The starting design was a 66-residue minibinder that rested its first and third helices against a DUF6896 domain-containing protein from Streptomyces. All structures and binding effects described here came from computation, not from measurement.

Target sequence: MTDDQAAVEREVSLALNAFRAGREAMARHFGAASAAHFLRAVLDGARPREGTTSEGLEYFVHGVGYTITLADGGEVHLDAERSGGECFKAYDICLYLETAGHVACPDAAPVRAELRRRAQRGELVAVDHGAYLLPEGPAATRG

Starting binder: MSEKEEQQADNAIIILSPVVRNAKKQGKKVDKKFIRMNVRVLLKKKGIDSKAVEEFVFRELVRLYL

Along the binder's first helix, E3, E6 and D10 formed salt bridges with target R112, and E3 also reached target R116. Binder I13, I14 and S17 covered a hydrophobic patch around target Y91, C94 and L95, while R21 paired with target E75 and E98. On the third helix, E60 and R63 hydrogen-bonded to target Y91, and L64 leaned on target H77.

## Mutant 1

N11Q/E60Y came out far behind the starting design in the prediction. Binder N11 had only grazed the target, whereas E60 had bonded to target Y91. The mutant could not be placed reliably, so its contacts offered no explanation.

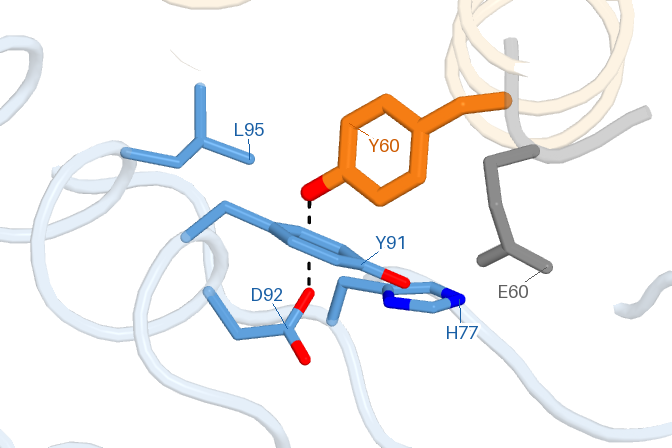
E60Y near target H77, Y91 and D92, with the old side chain gray, the new one orange and target residues blue. These views use one predicted model apiece and draw its polar contacts as dashes; some don't hold up in repeat predictions, and the text doesn't count them.

## Mutant 2

With E3D/Q7N, predicted affinity rose sharply. Both first-helix side chains became one carbon shorter. D3 kept the salt bridges to target R112 and R116, while N7 hydrogen-bonded to the backbone of target A109, which Q7 had only brushed. Binder N11 also gained a bond to target D107. The shorter pair probably fitted more snugly, and this became the best design so far.

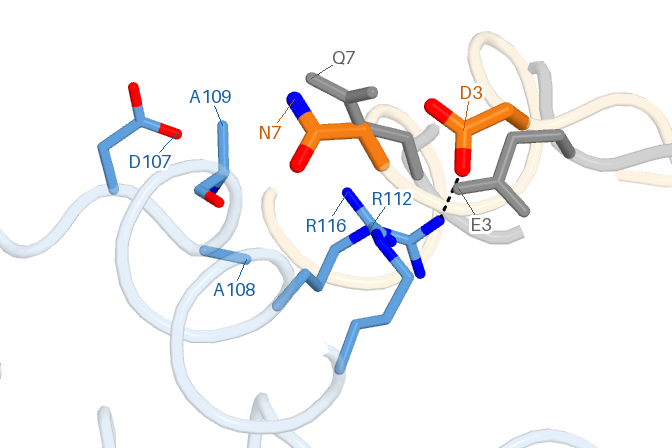
Q7N and E3D beside target A109, R112 and R116.

## Mutant 3

N7D/I14R/Y65M was predicted to destabilize the complex severely, and no dependable pose emerged. Binder I14 had nestled against target Y91, C94 and A108, a plausibly poor home for a charged arginine, though the other mutations may have contributed.

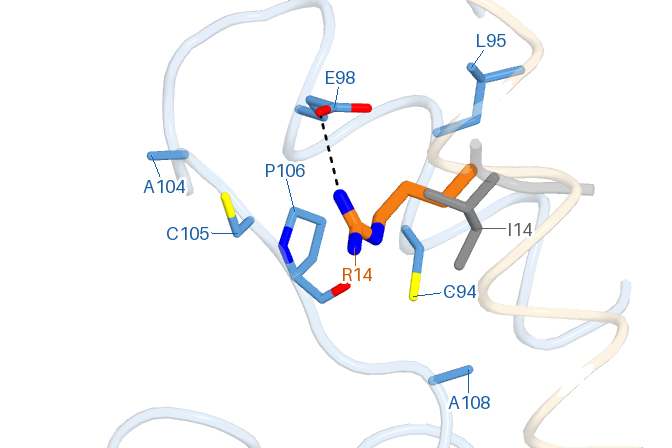
I14R among target C94, L95, E98 and A108.

## Mutant 4

Computed binding went down with N7S/R21N. Binder S7 lost the bond to target A109, and N21 offered target E75 a hydrogen bond in place of a salt bridge. Shorter reach at either site could explain the decline.

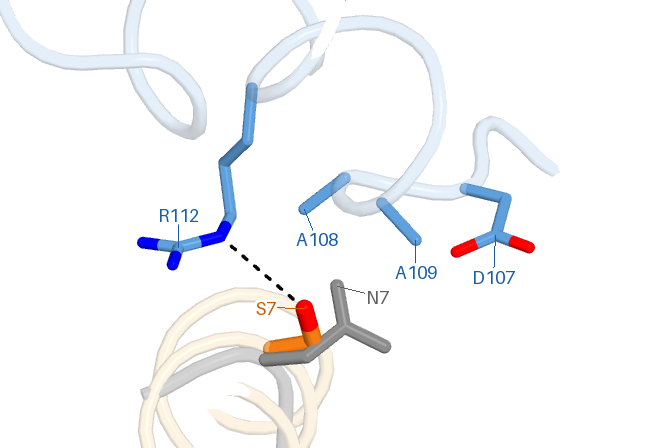
N7S next to target A109 and R112.

## Mutant 5

For E6D/N7R, predicted binding was much weaker. Binder D6 contacted target H129 instead of R112, R7 found no lasting partner, and N11 lost its bonds to target D107 and A108. A long, positive side chain may have been unwelcome beside target R112.

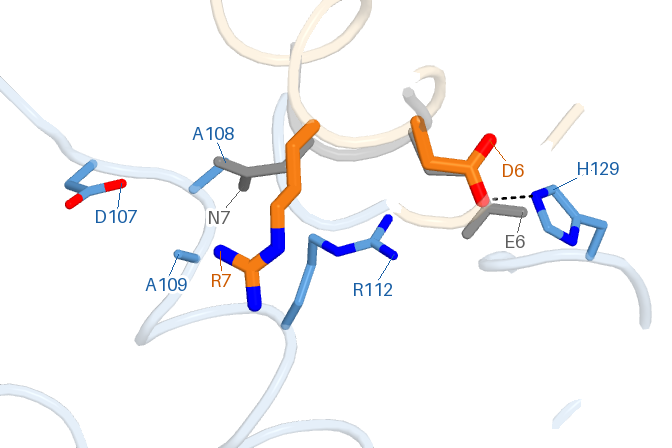
N7R and E6D with target A109, R112 and H129.

## Mutant 6

L64R/Y65F, on the third helix, came out ahead in the prediction. Like the leucine, binder R64 lay against target H77, but it added a hydrogen bond there and a salt bridge to target D92. Binder F65, like the tyrosine, made little contact, so the new charge pair seemed the likelier cause. Both mutations were carried forward.

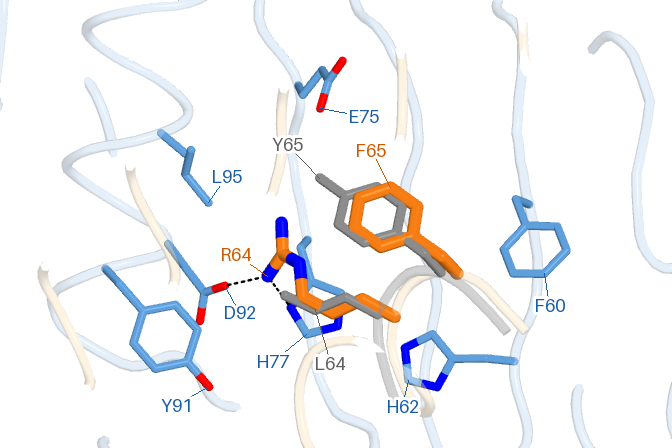
L64R and Y65F facing target F60, H77 and D92.

## Mutant 7

Predicted affinity fell steeply with D10L/S17L. Binder L10 still touched target Y91 but could not pair with target R112, while L17 spread across target H77, Y91 and L95. The extra hydrophobic contact apparently did not repay the lost salt bridge and the rearranged bonds of binder N7.

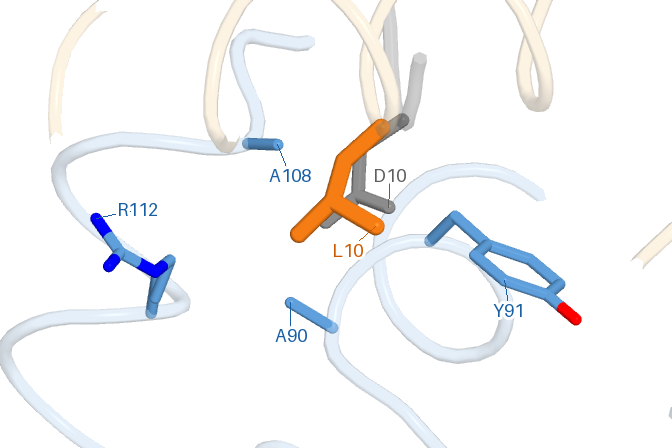
D10L near target Y91, A108 and R112.

## Mutant 8

P18G/A52L/E60S was predicted to stabilize the complex and became the best design so far. Neither G18 nor L52 held the target, and S60 gave up the bond to target Y91, but binder R64 gained a salt bridge to target E75. Removing a proline may also have relaxed the first helix, although no mutation was tested alone.

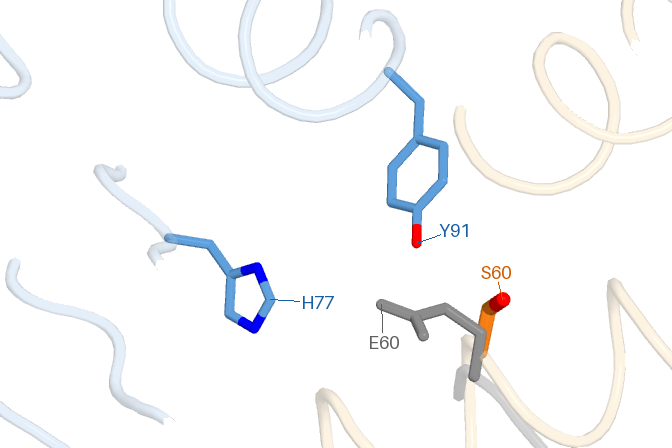
E60S beside target H77 and Y91.

## Mutant 9

R21K/F56E left computed binding essentially unchanged and was not kept. Binder K21 preserved the pairing with target E75, suggesting that either positive side chain could serve. E56 formed a salt bridge with target K89, which F56 had only skimmed, without a net benefit.

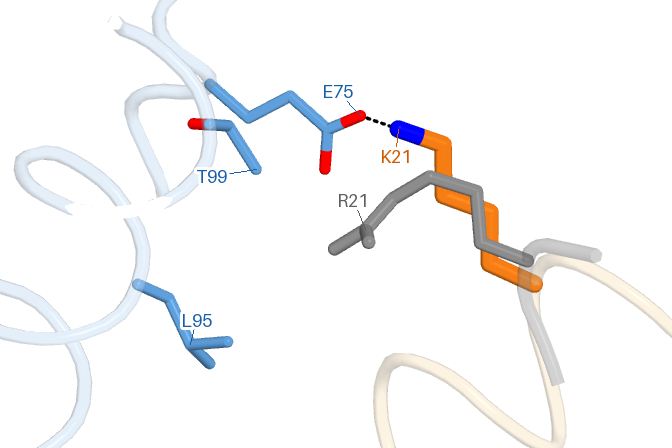
R21K with target E75, L95 and T99.

## Mutant 10

With D3E/S60D, computed binding went down sharply. Binder E3 slipped out of the salt bridges to target R112 and R116. D60 gained a hydrogen bond to target Y91, but the binder's terminal L66 lost its backbone bond to target R49. Either mutation could have been responsible.

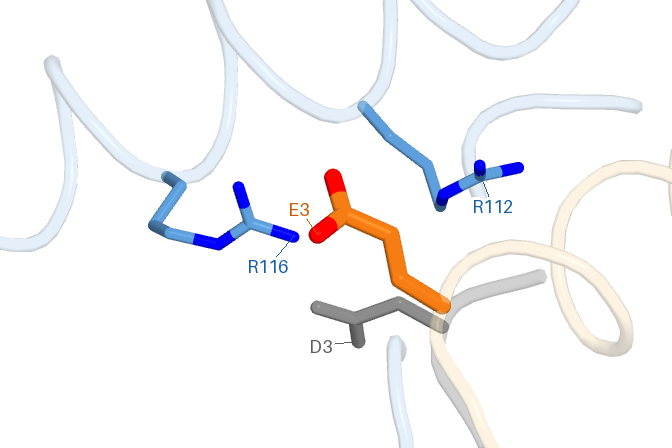
D3E opposite target R112 and R116.

## Mutant 11

S17E/F56L/R64D made predicted binding far weaker, leaving no trustworthy pose. Binder R64 had paired with target E75 and D92, which would probably repel an aspartate. S17E also brought a charge to where serine had touched the hydrophobic target L95.

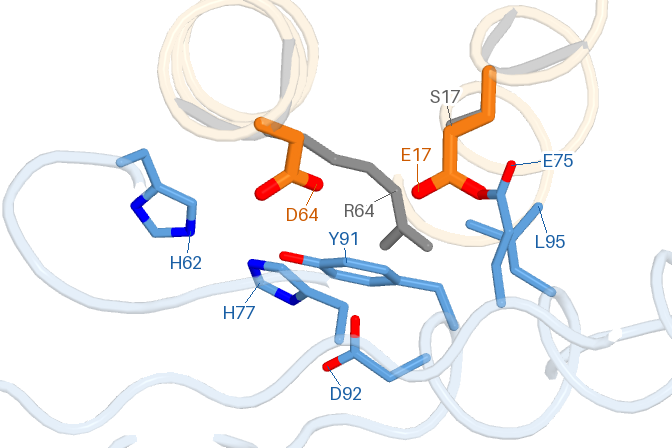
R64D and S17E, laid onto the earlier design's pose, near target E75, D92 and L95.

## Mutant 12

N7D/I13F finished far behind in the prediction. Binder D7 exchanged the bond to target A109 for a salt bridge with target R112, and the larger F13 reached target L95 as well as Y91. These reasonable-looking contacts did not explain so large a drop.

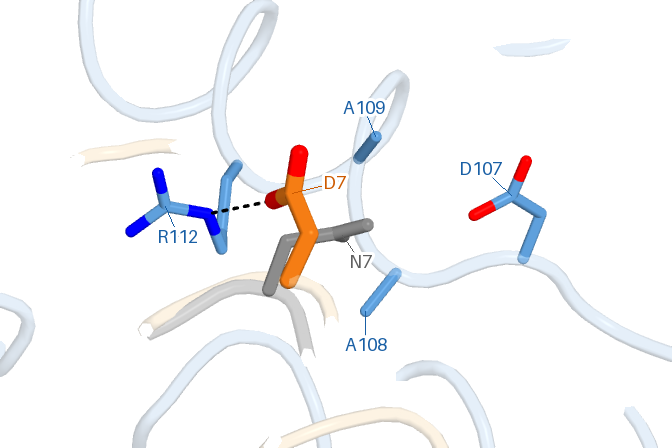
N7D alongside target D107, A109 and R112.

## Mutant 13

Predicted affinity held about level with D3E/A9S/N11D, and the best design so far stayed in place. Binder E3 lost its grip on target R112 and R116, S9 stayed off the interface, and D11 put a like charge near target D107. New hydrogen bonds from binder N7 to target R112 and binder S60 to target Y91 may have compensated. Glutamate at position 3 was evidently tolerable here.

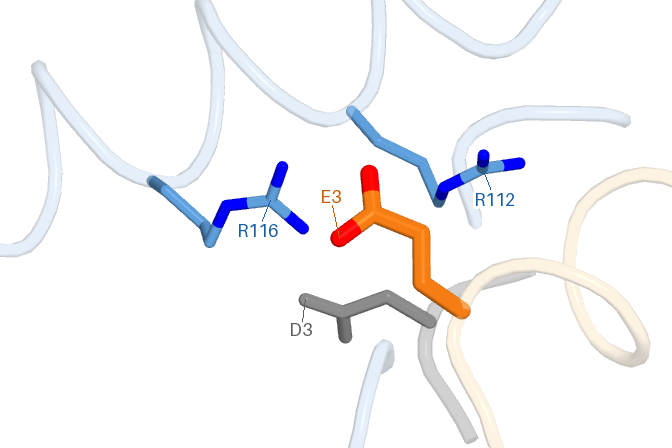
D3E near target R112 and R116.

## Mutant 14

I13T/S60P/R64D was predicted to destabilize the complex greatly, and its placement was uncertain. Each mutation had a plausible cost: threonine offered target Y91 less hydrophobic surface, proline could distort the third helix, and aspartate reversed the charge facing target E75 and D92.

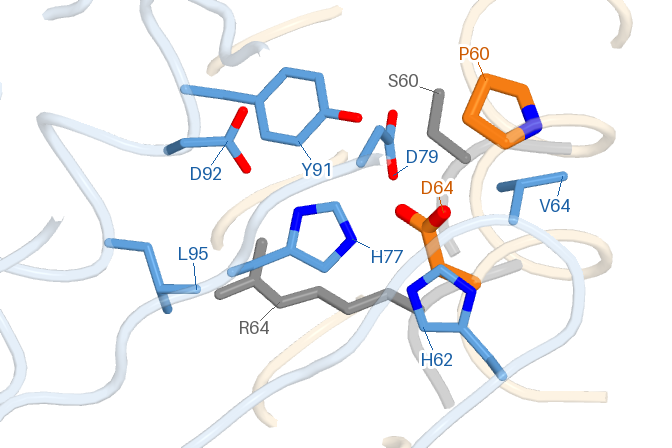
R64D and S60P by target H77, Y91 and D92.

## Mutant 15

After E6A/D10I, predicted affinity fell a long way, with no convincing pose. Both binder acids had formed salt bridges with target R112, so removing them together probably released an anchor of the first helix.

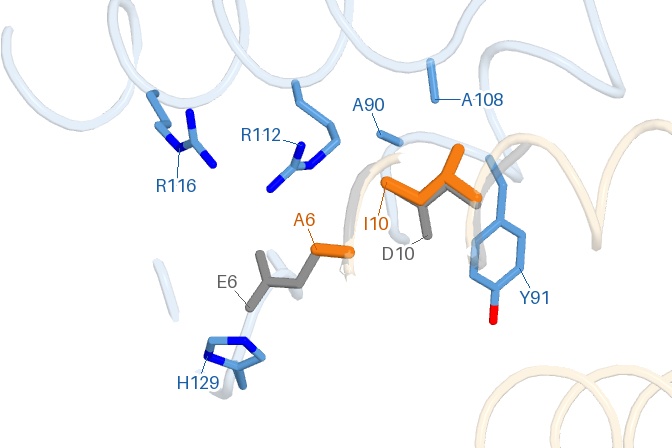
D10I and E6A, overlaid on the earlier design's pose, with target Y91, R112 and H129.

## Mutant 16

F56N/R64Y gave much weaker predicted binding. Binder N56 lost an already marginal contact. Y64 lay against target H77 and Y91 and hydrogen-bonded to target D92, but the salt bridges were gone, suggesting that this site valued positive charge over aromatic bulk.

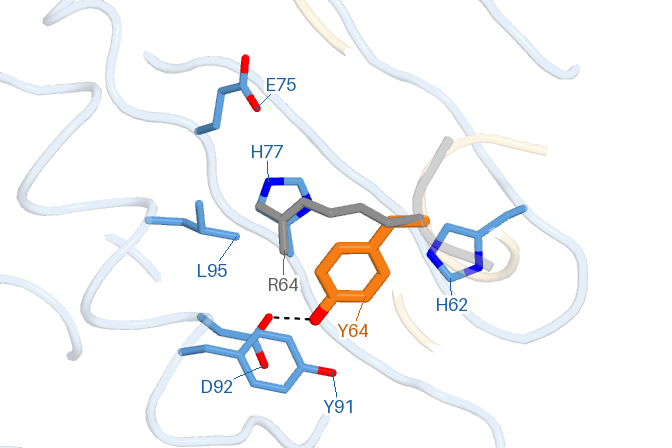
R64Y among target E75, H77, Y91 and D92.

## Mutant 17

N7D/I14V came out behind in the prediction. Binder D7 again traded its bond to target A109 for a pairing with target R112, which binder D10 now lost. The smaller V14 no longer reached target C94. Competition between the acids and looser packing were both possible causes.

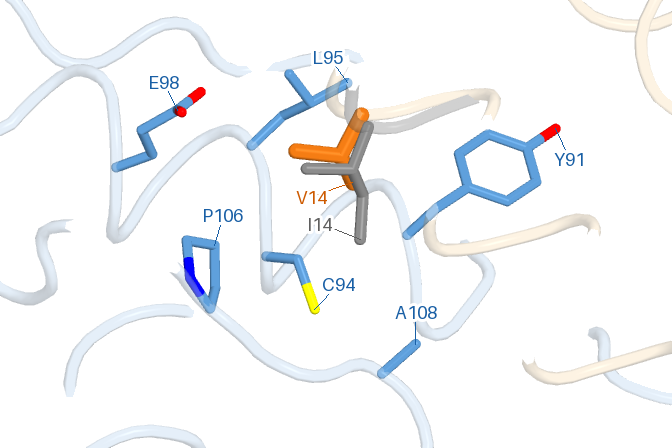
I14V against target Y91, C94 and L95.

## Mutant 18

For M1Q/E6F/R21E, computed binding went far down, and no reliable arrangement was found. Binder M1 had made no lasting contact. The likelier costs were removing the acid that held target R112 and H129, and placing a new acid opposite target E75.

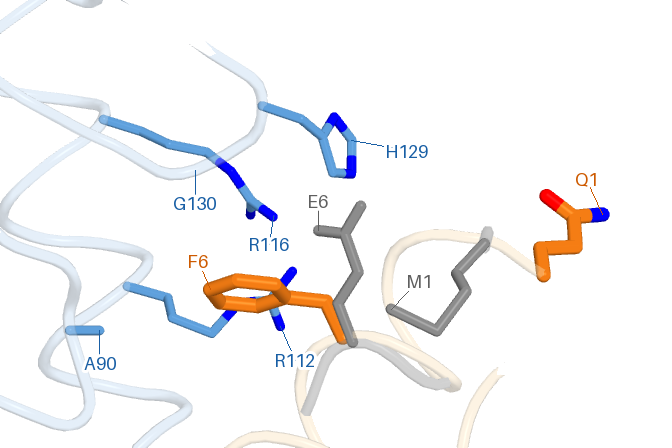
E6F and M1Q, set onto the earlier design's pose, with target R112, R116 and H129.

## Mutant 19

With D3E/D10E/R63Y, predicted affinity fell heavily. Binder E3 paired only with target R116, while E10 retained the aspartate's contacts. Y63 still touched target V64 but lacked the arginine's salt bridges to target D79 and E81, plausibly an important part of the loss.

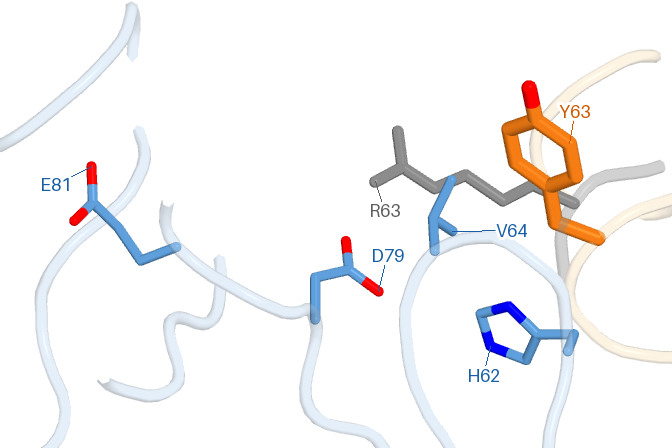
R63Y beside target V64, D79 and E81.

## What the predictions favored

The best design overall was mutant 8, which carried E3D/Q7N/P18G/A52L/E60S/L64R/Y65F. Its predicted binding was far stronger than that of the starting design, and its interface was modelled with confidence.

Final binder: MSDKEENQADNAIIILSGVVRNAKKQGKKVDKKFIRMNVRVLLKKKGIDSKLVEEFVFRSLVRRFL

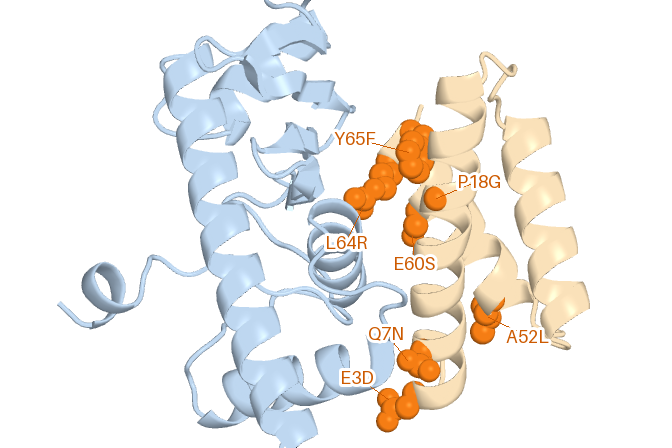
The final complex, with the target pale blue, the binder pale orange and side chains that differ from the start as orange spheres.

On the binder's first helix, the predictions favored acids at 3, 6 and 10 facing target R112 and R116, and asparagine at 7 beside target A109. They favored isoleucines at 13 and 14 over the patch around target Y91, with a small serine at 17. Positive side chains suited binder positions 21, 63 and 64, opposite target E75, D79, E81 and D92, and serine served well at binder position 60.

The predictions argued against replacing the binder's N7, making positions 6 or 10 hydrophobic, charging 14 or 17, putting proline in the third helix, or removing the positive charge at 21, 63 or 64. Because the mutations always came in groups, each of these preferences remained an inference.